The target is a DUF5666 domain-containing protein from the Rhizobium/Agrobacterium group.

Target sequence: MRIYLKTILSSLALAAIVGVSAPHDANAADRIRVHGTVENLDGDTLKIKDSDGRDIVVKIASGLKVLGVKNASAADIKAGDFVGIGSQPAAGGINSAVQVVIFPASMKGTGEGDRPWNVRPNGSMTNAAVANAVKDVNGQTVTLAYKGGERKVSIPDGTKIVALTPATREDLKPGAAVSAQGVDSGDQTLAADRLAVGLDGATPPM

Starting minibinder sequence: STLAEDLVEGFKDPENFFLAFQLFLFIVHSMDDDDLFDEVLKALKKEKKKDPENKDILQDAIEVVEELKKEFEEKKKEQ

Predicted structure:
Amino acid sequence: MRIYLKTILSSLALAAIVGVSAPHDANAADRIRVHGTVENLDGDTLKIKDSDGRDIVVKIASGLKVLGVKNASAADIKAGDFVGIGSQPAAGGINSAVQVVIFPASMKGTGEGDRPWNVRPNGSMTNAAVANAVKDVNGQTVTLAYKGGERKVSIPDGTKIVALTPATREDLKPGAAVSAQGVDSGDQTLAADRLAVGLDGATPPM
Amino acid sequence: STLAEDLVEGFKDPENFFLAFQLFLFIVHSMDDDDLFDEVLKALKKEKKKDPENKDILQDAIEVVEELKKEFEEKKKEQ
Repeated sequence: MRIYLKTILSSLALAAIVGVSAPHDANAADRIRVHGTVENLDGDTLKIKDSDGRDIVVKIASGLKVLGVKNASAADIKAGDFVGIGSQPAAGGINSAVQVVIFPASMKGTGEGDRPWNVRPNGSMTNAAVANAVKDVNGQTVTLAYKGGERKVSIPDGTKIVALTPATREDLKPGAAVSAQGVDSGDQTLAADRLAVGLDGATPPM
Repeated sequence: STLAEDLVEGFKDPENFFLAFQLFLFIVHSMDDDDLFDEVLKALKKEKKKDPENKDILQDAIEVVEELKKEFEEKKKEQ
């Protein structure tokens, strides 16, 4: 069981409790998050069922952008891709990947660089183009190119990898996992301003 | 909790910090959601006061998010 799923479910319950507004920061204080599965989409009305079996009505405006999430594997990473890689030191002097995100091509260059992240001892976050990917017995070694340098990172088989992509309303199919945020309109109805959907059986991480 | 609060909790978690950060970048860039920068900064600053054990990690995150916000604003002016 992925730790994200348990964390997401706990946060959903807390978000429902905290949804009572105070008027000093209306957008942040009035908004709630819900997680569930799609039952149907009819026009601008998305009906979902949360983990407690409650029916939640989510109103989505025609211009609302939808975040798509797919699960991926090390073999999906190719030269030319733009990726984010979280890594830490490993034996042999090359960092080993903890998690990988594959971004759509439209995000090439976004947040580009190699940054320390002290949450893990000597951890690094690297957003970069893949200059080279070399298969090995238990995964891949990639060369990441960014402004100011290059870095090699080992990506073992089984590394947690997701691809992030813009999605559309057609992806809001019955059974798809969703995460929505917006203004609580009462009566288990939400006016959404943020919406994510899992593609091909994936679950949005947040 | 809000998305910004959940992202900040992720930033503190060694198992989730990376995915939380990359999801944040995707949302602000590809979803054109400039408001999330300020929501995350507000949540980070609030959490830093409440969680002194993690103050250095949270301060580092504040500085990275501020730097990225500045870069995004500069790129928008060039367009």

Every structure and every effect on binding described here was predicted by computation rather than measured.

S1M rendered the binder neither more nor less potent in the predictions. Ser1, at the binder's N-terminus, had only grazed target Arg33, and methionine merely brushed Arg33 and Thr7. The longer side chain found no firm seat, and the swap was not kept.

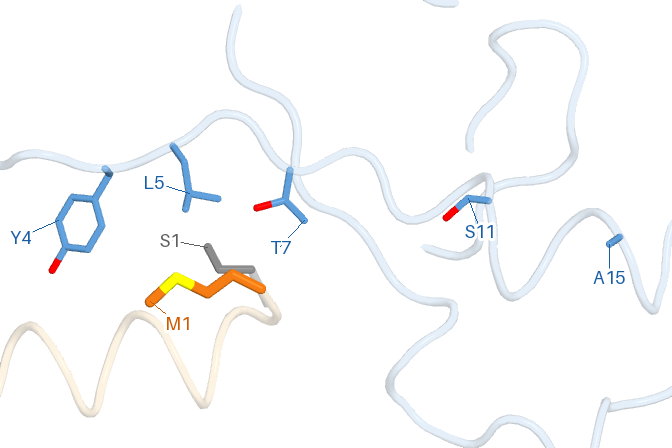
S1M near target Tyr4, Leu5 and Thr7, with the old side chain gray, the new one orange and target residues blue. Here and below, any dashes link polar atoms that lie close in one sampled model; the text follows the consensus of the predictions, so the two can differ.

F11L was predicted to be affinity-neutral. In the first helix, Phe11 had skimmed target Trp117 and Val119, whereas leucine rested against Trp117 and hydrogen-bonded to it through the backbone. Losses elsewhere, including binder Phe26's contact with target Phe103, may have offset this. Phenylalanine stayed.

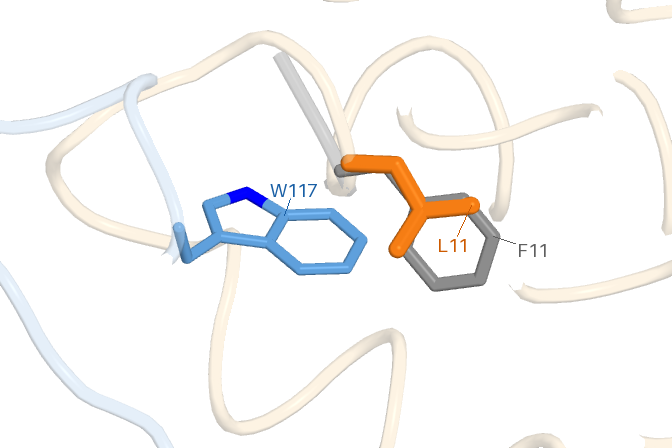
F11L beside target Trp117.

The D35F mutant was expected to bind about as strongly as the starting design. Asp35, in the third helix, had lain at the fringe of target Arg194, and the new ring leaned on target His24 instead. Exchanging a marginal charge for an aromatic contact brought no apparent gain and was not adopted.

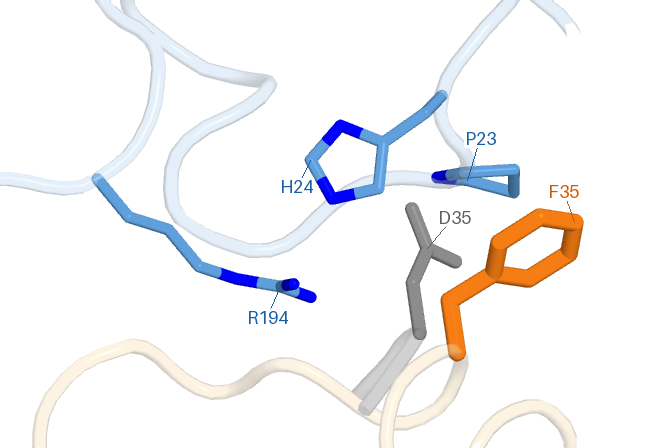
D35F with target Pro23, His24 and Arg194.

For the L68I mutant, the predicted strength of binding grew. Both side chains, in the fourth helix, made only glancing contact with target Gly111 and Arg115, so the site itself did not explain the gain. Among other changes, binder Phe18 reached target Trp117 and binder His29 hydrogen-bonded to the backbone of target Ser106, suggesting an indirect effect. This became the working design.

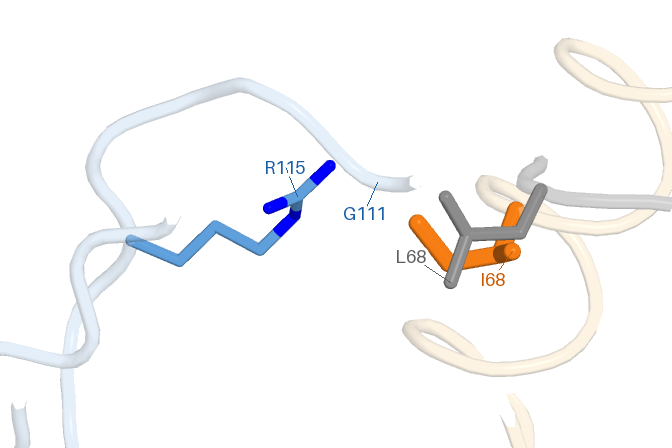
L68I near target Gly111 and Arg115.

The L25I swap compromised predicted affinity. From the second helix, Leu25 had lightly contacted target Met107, Thr110, Gly111 and Asn127, but isoleucine reached only Met107 and Thr110. The hydrogen bond from binder His29 to target Ser106 also disappeared. Branching closer to the backbone may have fitted this spot less well, and leucine was retained.

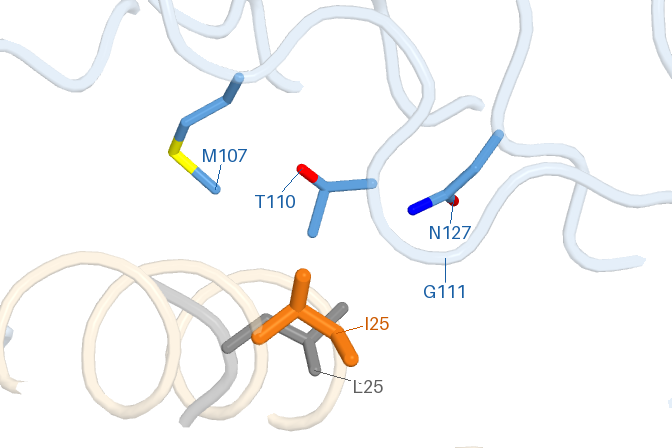
L25I among target Met107, Thr110, Gly111 and Asn127.

When introduced into the working design, E67D had no appreciable effect on modelled binding. Glu67, in the fourth helix, had formed a salt bridge with target Arg115, while the shorter aspartate made no lasting contact. That bridge appeared dispensable, though the working design kept its glutamate.

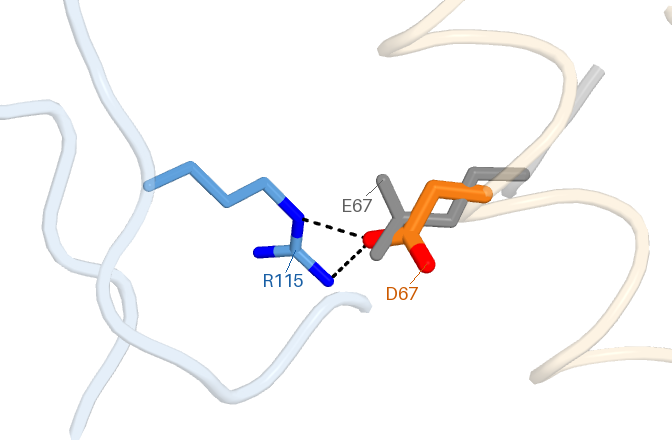
E67D beside target Arg115.

D6S left the binder's predicted potency about where it was. Asp6, in the first helix, had lain against target Arg33 in a salt bridge, and serine still hydrogen-bonded to that arginine. A neutral polar partner seemed sufficient, but offered no advantage and was not carried forward.

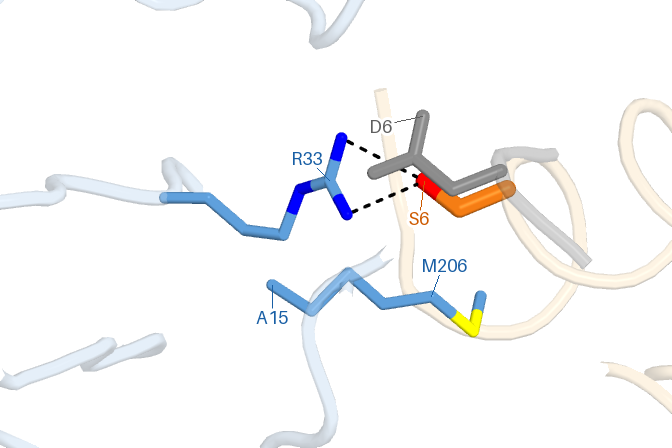
D6S with target Ala15, Arg33 and Met206.

S1I was computed to be affinity-reducing. Isoleucine grazed target Arg31 instead of Arg33, the binder settled in a different position, and its Leu3 lost contact with Arg33. Since methionine had been tolerated here, the trouble may have been branching next to the backbone rather than greasiness alone. Serine remained.

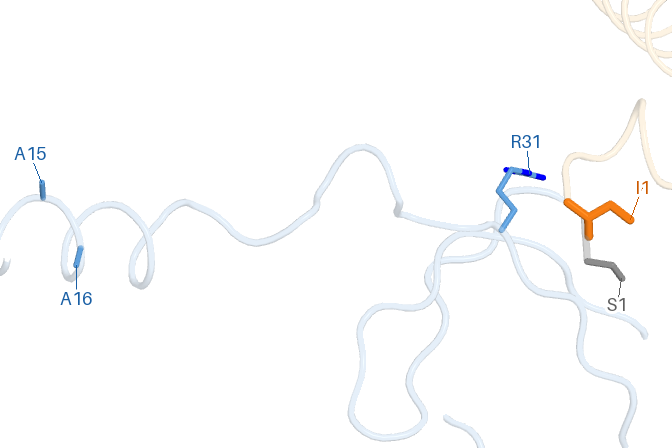
S1I near target Ala15, Ala16 and Arg31.

The Q22V mutant was predicted to bind far less strongly. Gln22, in the second helix, had nestled against target Val101 and Phe103 while hydrogen-bonding to Asn127. With valine, the binder could not be placed reliably on the target. The site probably needed both glutamine's reach and its polar tip, neither of which valine offers. The swap was discarded.

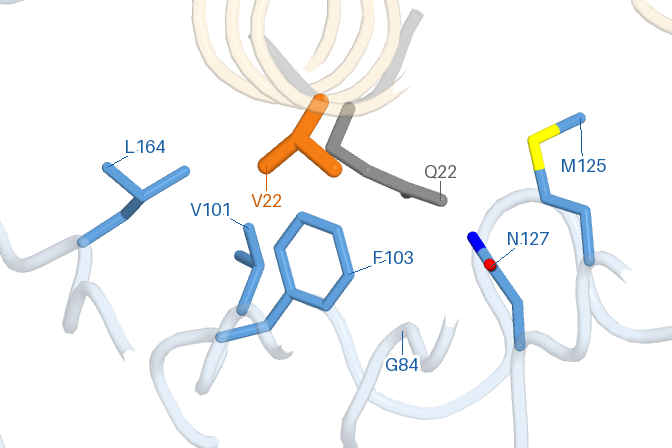
Q22V, overlaid on the earlier design's pose, with target Val101, Phe103 and Asn127.

With F18K, the modelled strength of binding shrank. Phe18, in the second helix, had covered a broad target patch comprising Gly84 to Gly86, Gln99 to Val101, Trp117 and Met125. Lysine contacted only Gly86, Val98 and Met125, and brought its positive charge close to target Arg120. Poorer hydrophobic coverage and repulsion plausibly both contributed, and phenylalanine was kept.

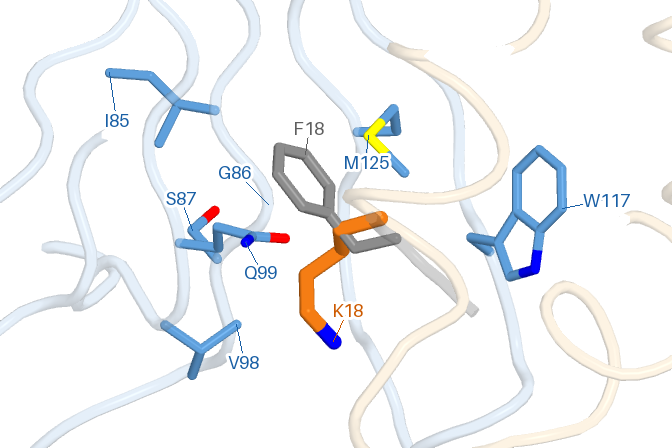
F18K among target Gly86, Val98, Gln99, Trp117 and Met125.

The V64I swap boosted predicted affinity. Val64, in the fourth helix, had rested on target Arg115, whereas isoleucine only skimmed Arg115 and Met125. Meanwhile, binder Leu25 settled against target Gly111 and binder His29 against Thr110. The extra carbon may have helped by adjusting how the helices sat together. L68I/V64I became the working design.

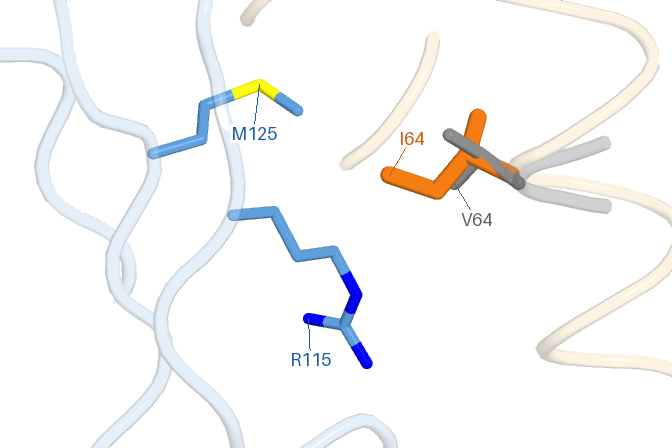
V64I near target Arg115 and Met125.

Introducing F17Y severely impaired predicted binding. Phe17, early in the second helix, had lain against target Trp117, Val119 and Met125. Tyrosine kept the tryptophan and valine but lost Met125, and binder Leu25 came away from target Gly111. These changes seem modest for so large a drop, but a hydroxyl may have been costly to bury in such nonpolar surroundings. The mutant was dropped.

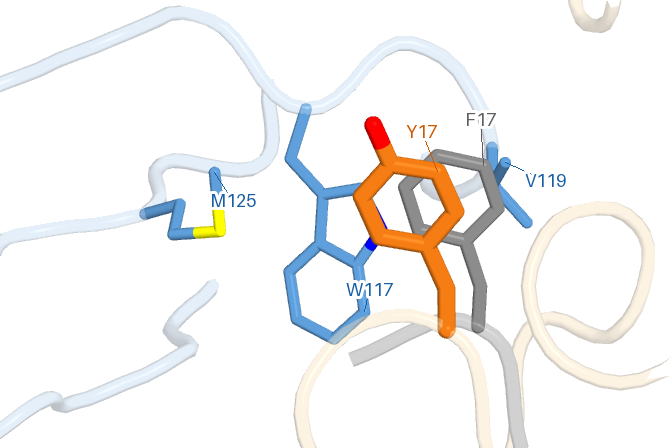
F17Y with target Trp117, Val119 and Met125.

T2S made the binder neither more nor less potent, according to the predictions. Near the N-terminus, Thr2 had brushed target Arg31 and Gln181, and serine brushed only Gln181. The missing methyl group apparently mattered little, and the working design was unchanged.

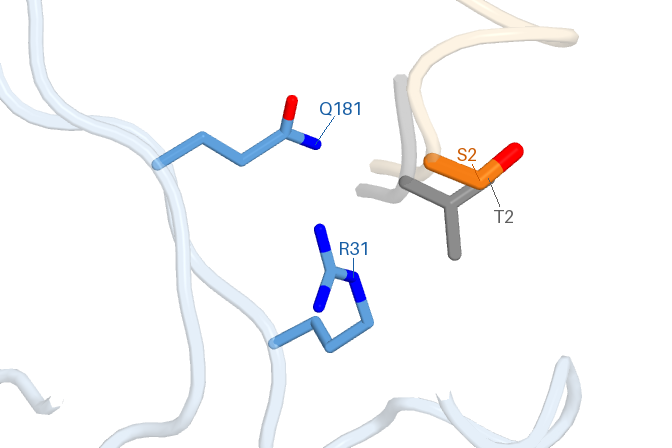
T2S near target Arg31 and Gln181.

I27M came out as affinity-neutral in the modelling. Ile27, in the second helix, had only slight contact with target Leu67. Methionine also extended toward target Arg194 but engaged neither residue firmly. A longer nonpolar chain seemed to add nothing, and it was not retained.

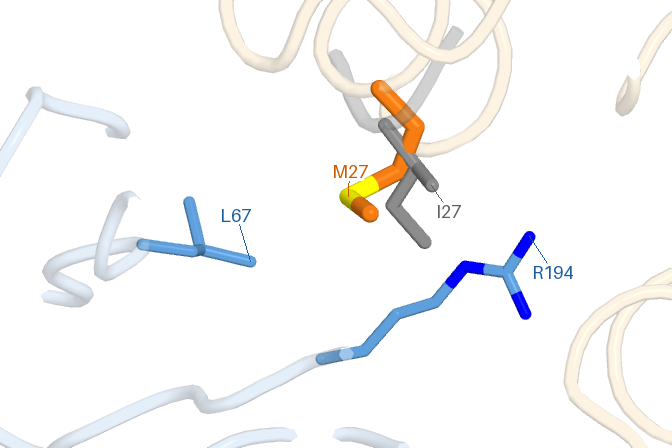
I27M with target Leu67 and Arg194.

The I27Q mutant was expected to bind more strongly. Like methionine, glutamine only grazed target Leu67 and Arg194, so reach alone could not account for the gain; its polar amide may have suited the arginine's neighborhood better. Elsewhere, binder Leu3 regained target Arg33, binder Asn16 met target Met206, and binder Glu15 formed a salt bridge with target Arg120. The swap joined the working design.

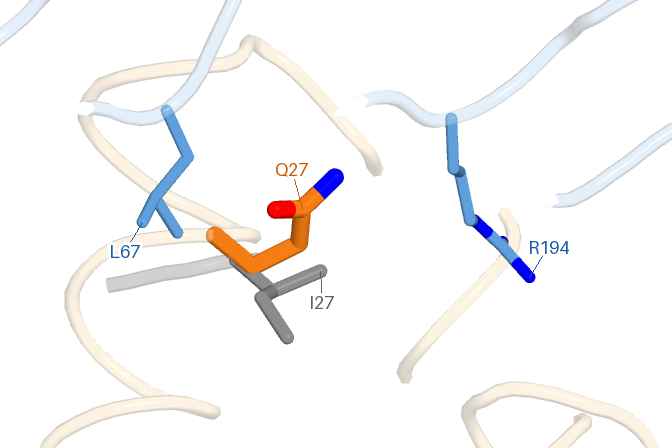
I27Q with target Leu67 and Arg194.

For the D33Q mutant, computed binding strength fell. Asp33, in the loop after the second helix, had formed a salt bridge with target Arg194, which neutral glutamine only skimmed. Binder Ser1 and Leu3 also lost their hold on target Arg33. The charge pair may have helped secure this side of the interface, and aspartate was kept.

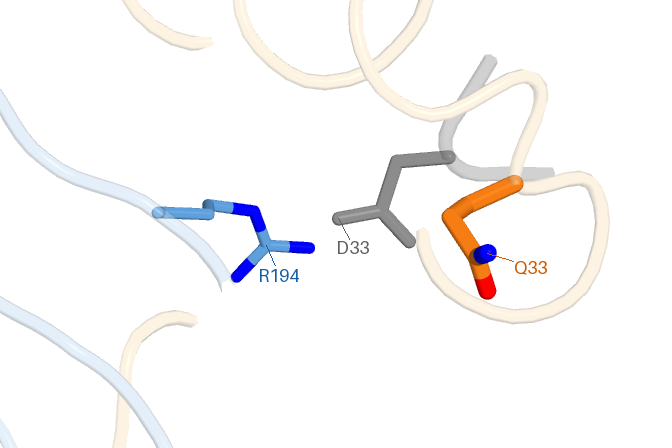
D33Q beside target Arg194, with the old binder overlaid on the new pose.

The L7N swap sharply compromised predicted affinity. Leu7, in the first helix, had made just a light contact with target Met206, and asparagine made no persistent one. Yet the whole binder moved, its Ser1 and Leu3 leaving target Arg33 and its Phe18 leaving target Val100. Leucine probably supported the binder's own hydrophobic packing, a role ill suited to a polar side chain. The swap was rejected.

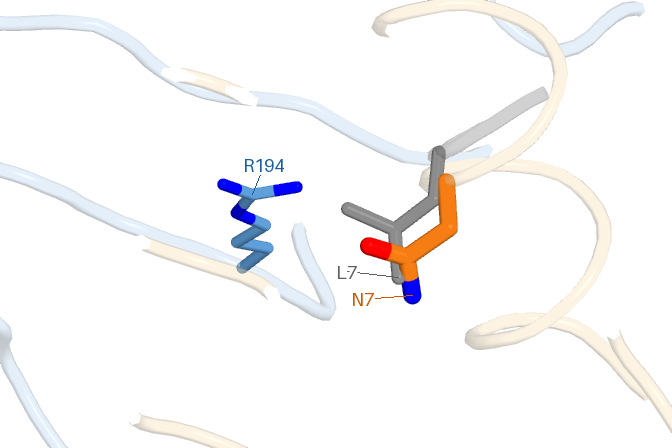
L7N and target Arg194, with the old binder overlaid on the new pose.

When introduced into this binder, P14R impaired modelled binding. Pro14, in the loop before the second helix, had rested on target Val119, and arginine did too. However, binder Asn16 and Leu19 both lost target Met206. Proline's rigidity may have held the loop in a favorable shape, so it stayed.

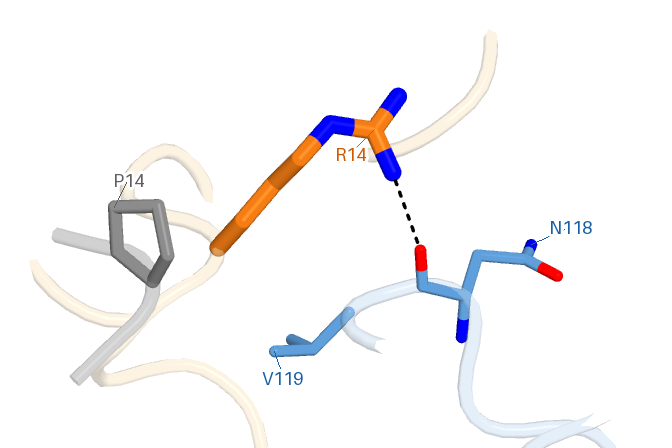
P14R with target Asn118 and Val119.

The best design overall was L68I/V64I/I27Q, predicted to bind far more strongly than the starting one.

Final sequence: STLAEDLVEGFKDPENFFLAFQLFLFQVHSMDDDDLFDEVLKALKKEKKKDPENKDILQDAIEIVEEIKKEFEEKKKEQ

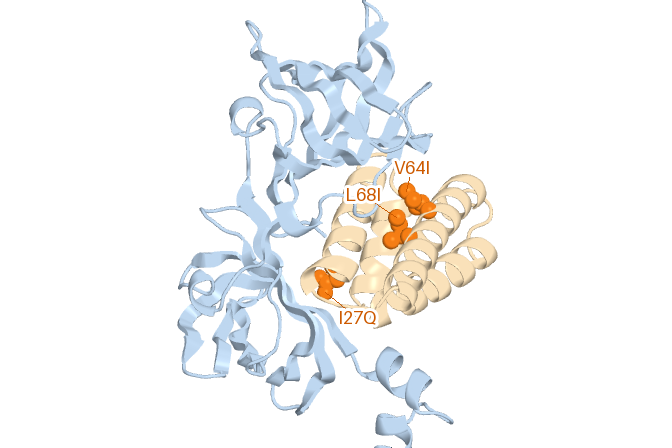
The final complex, with the target pale blue, the binder pale orange and the side chains that differ from the start as orange spheres.

The predictions favored an interface carried by the binder's second helix. Phe17 suited the nonpolar surface at target Val119 and Met125, Phe18 covered the patch around target Gly86 and Val101, and Gln22 combined contact with target Phe103 and a hydrogen bond to Asn127. Leucine was preferred to isoleucine at binder position 25. Binder Phe26 also made broad contact around target Phe103 and Leu164, though it was never varied.

Around that center, the predictions favored a negative charge at binder position 33 facing target Arg194, proline at 14 and leucine at 7, while the salt bridges from binder positions 6 and 67 mattered less. The predicted gains came from lightly contacting sites: isoleucine at 64 and 68, and glutamine at 27. The changes to avoid were a hydroxyl on the ring at 17, a positive charge at 18, a short nonpolar side chain at 22, a polar residue at 7 and isoleucine at the N-terminus.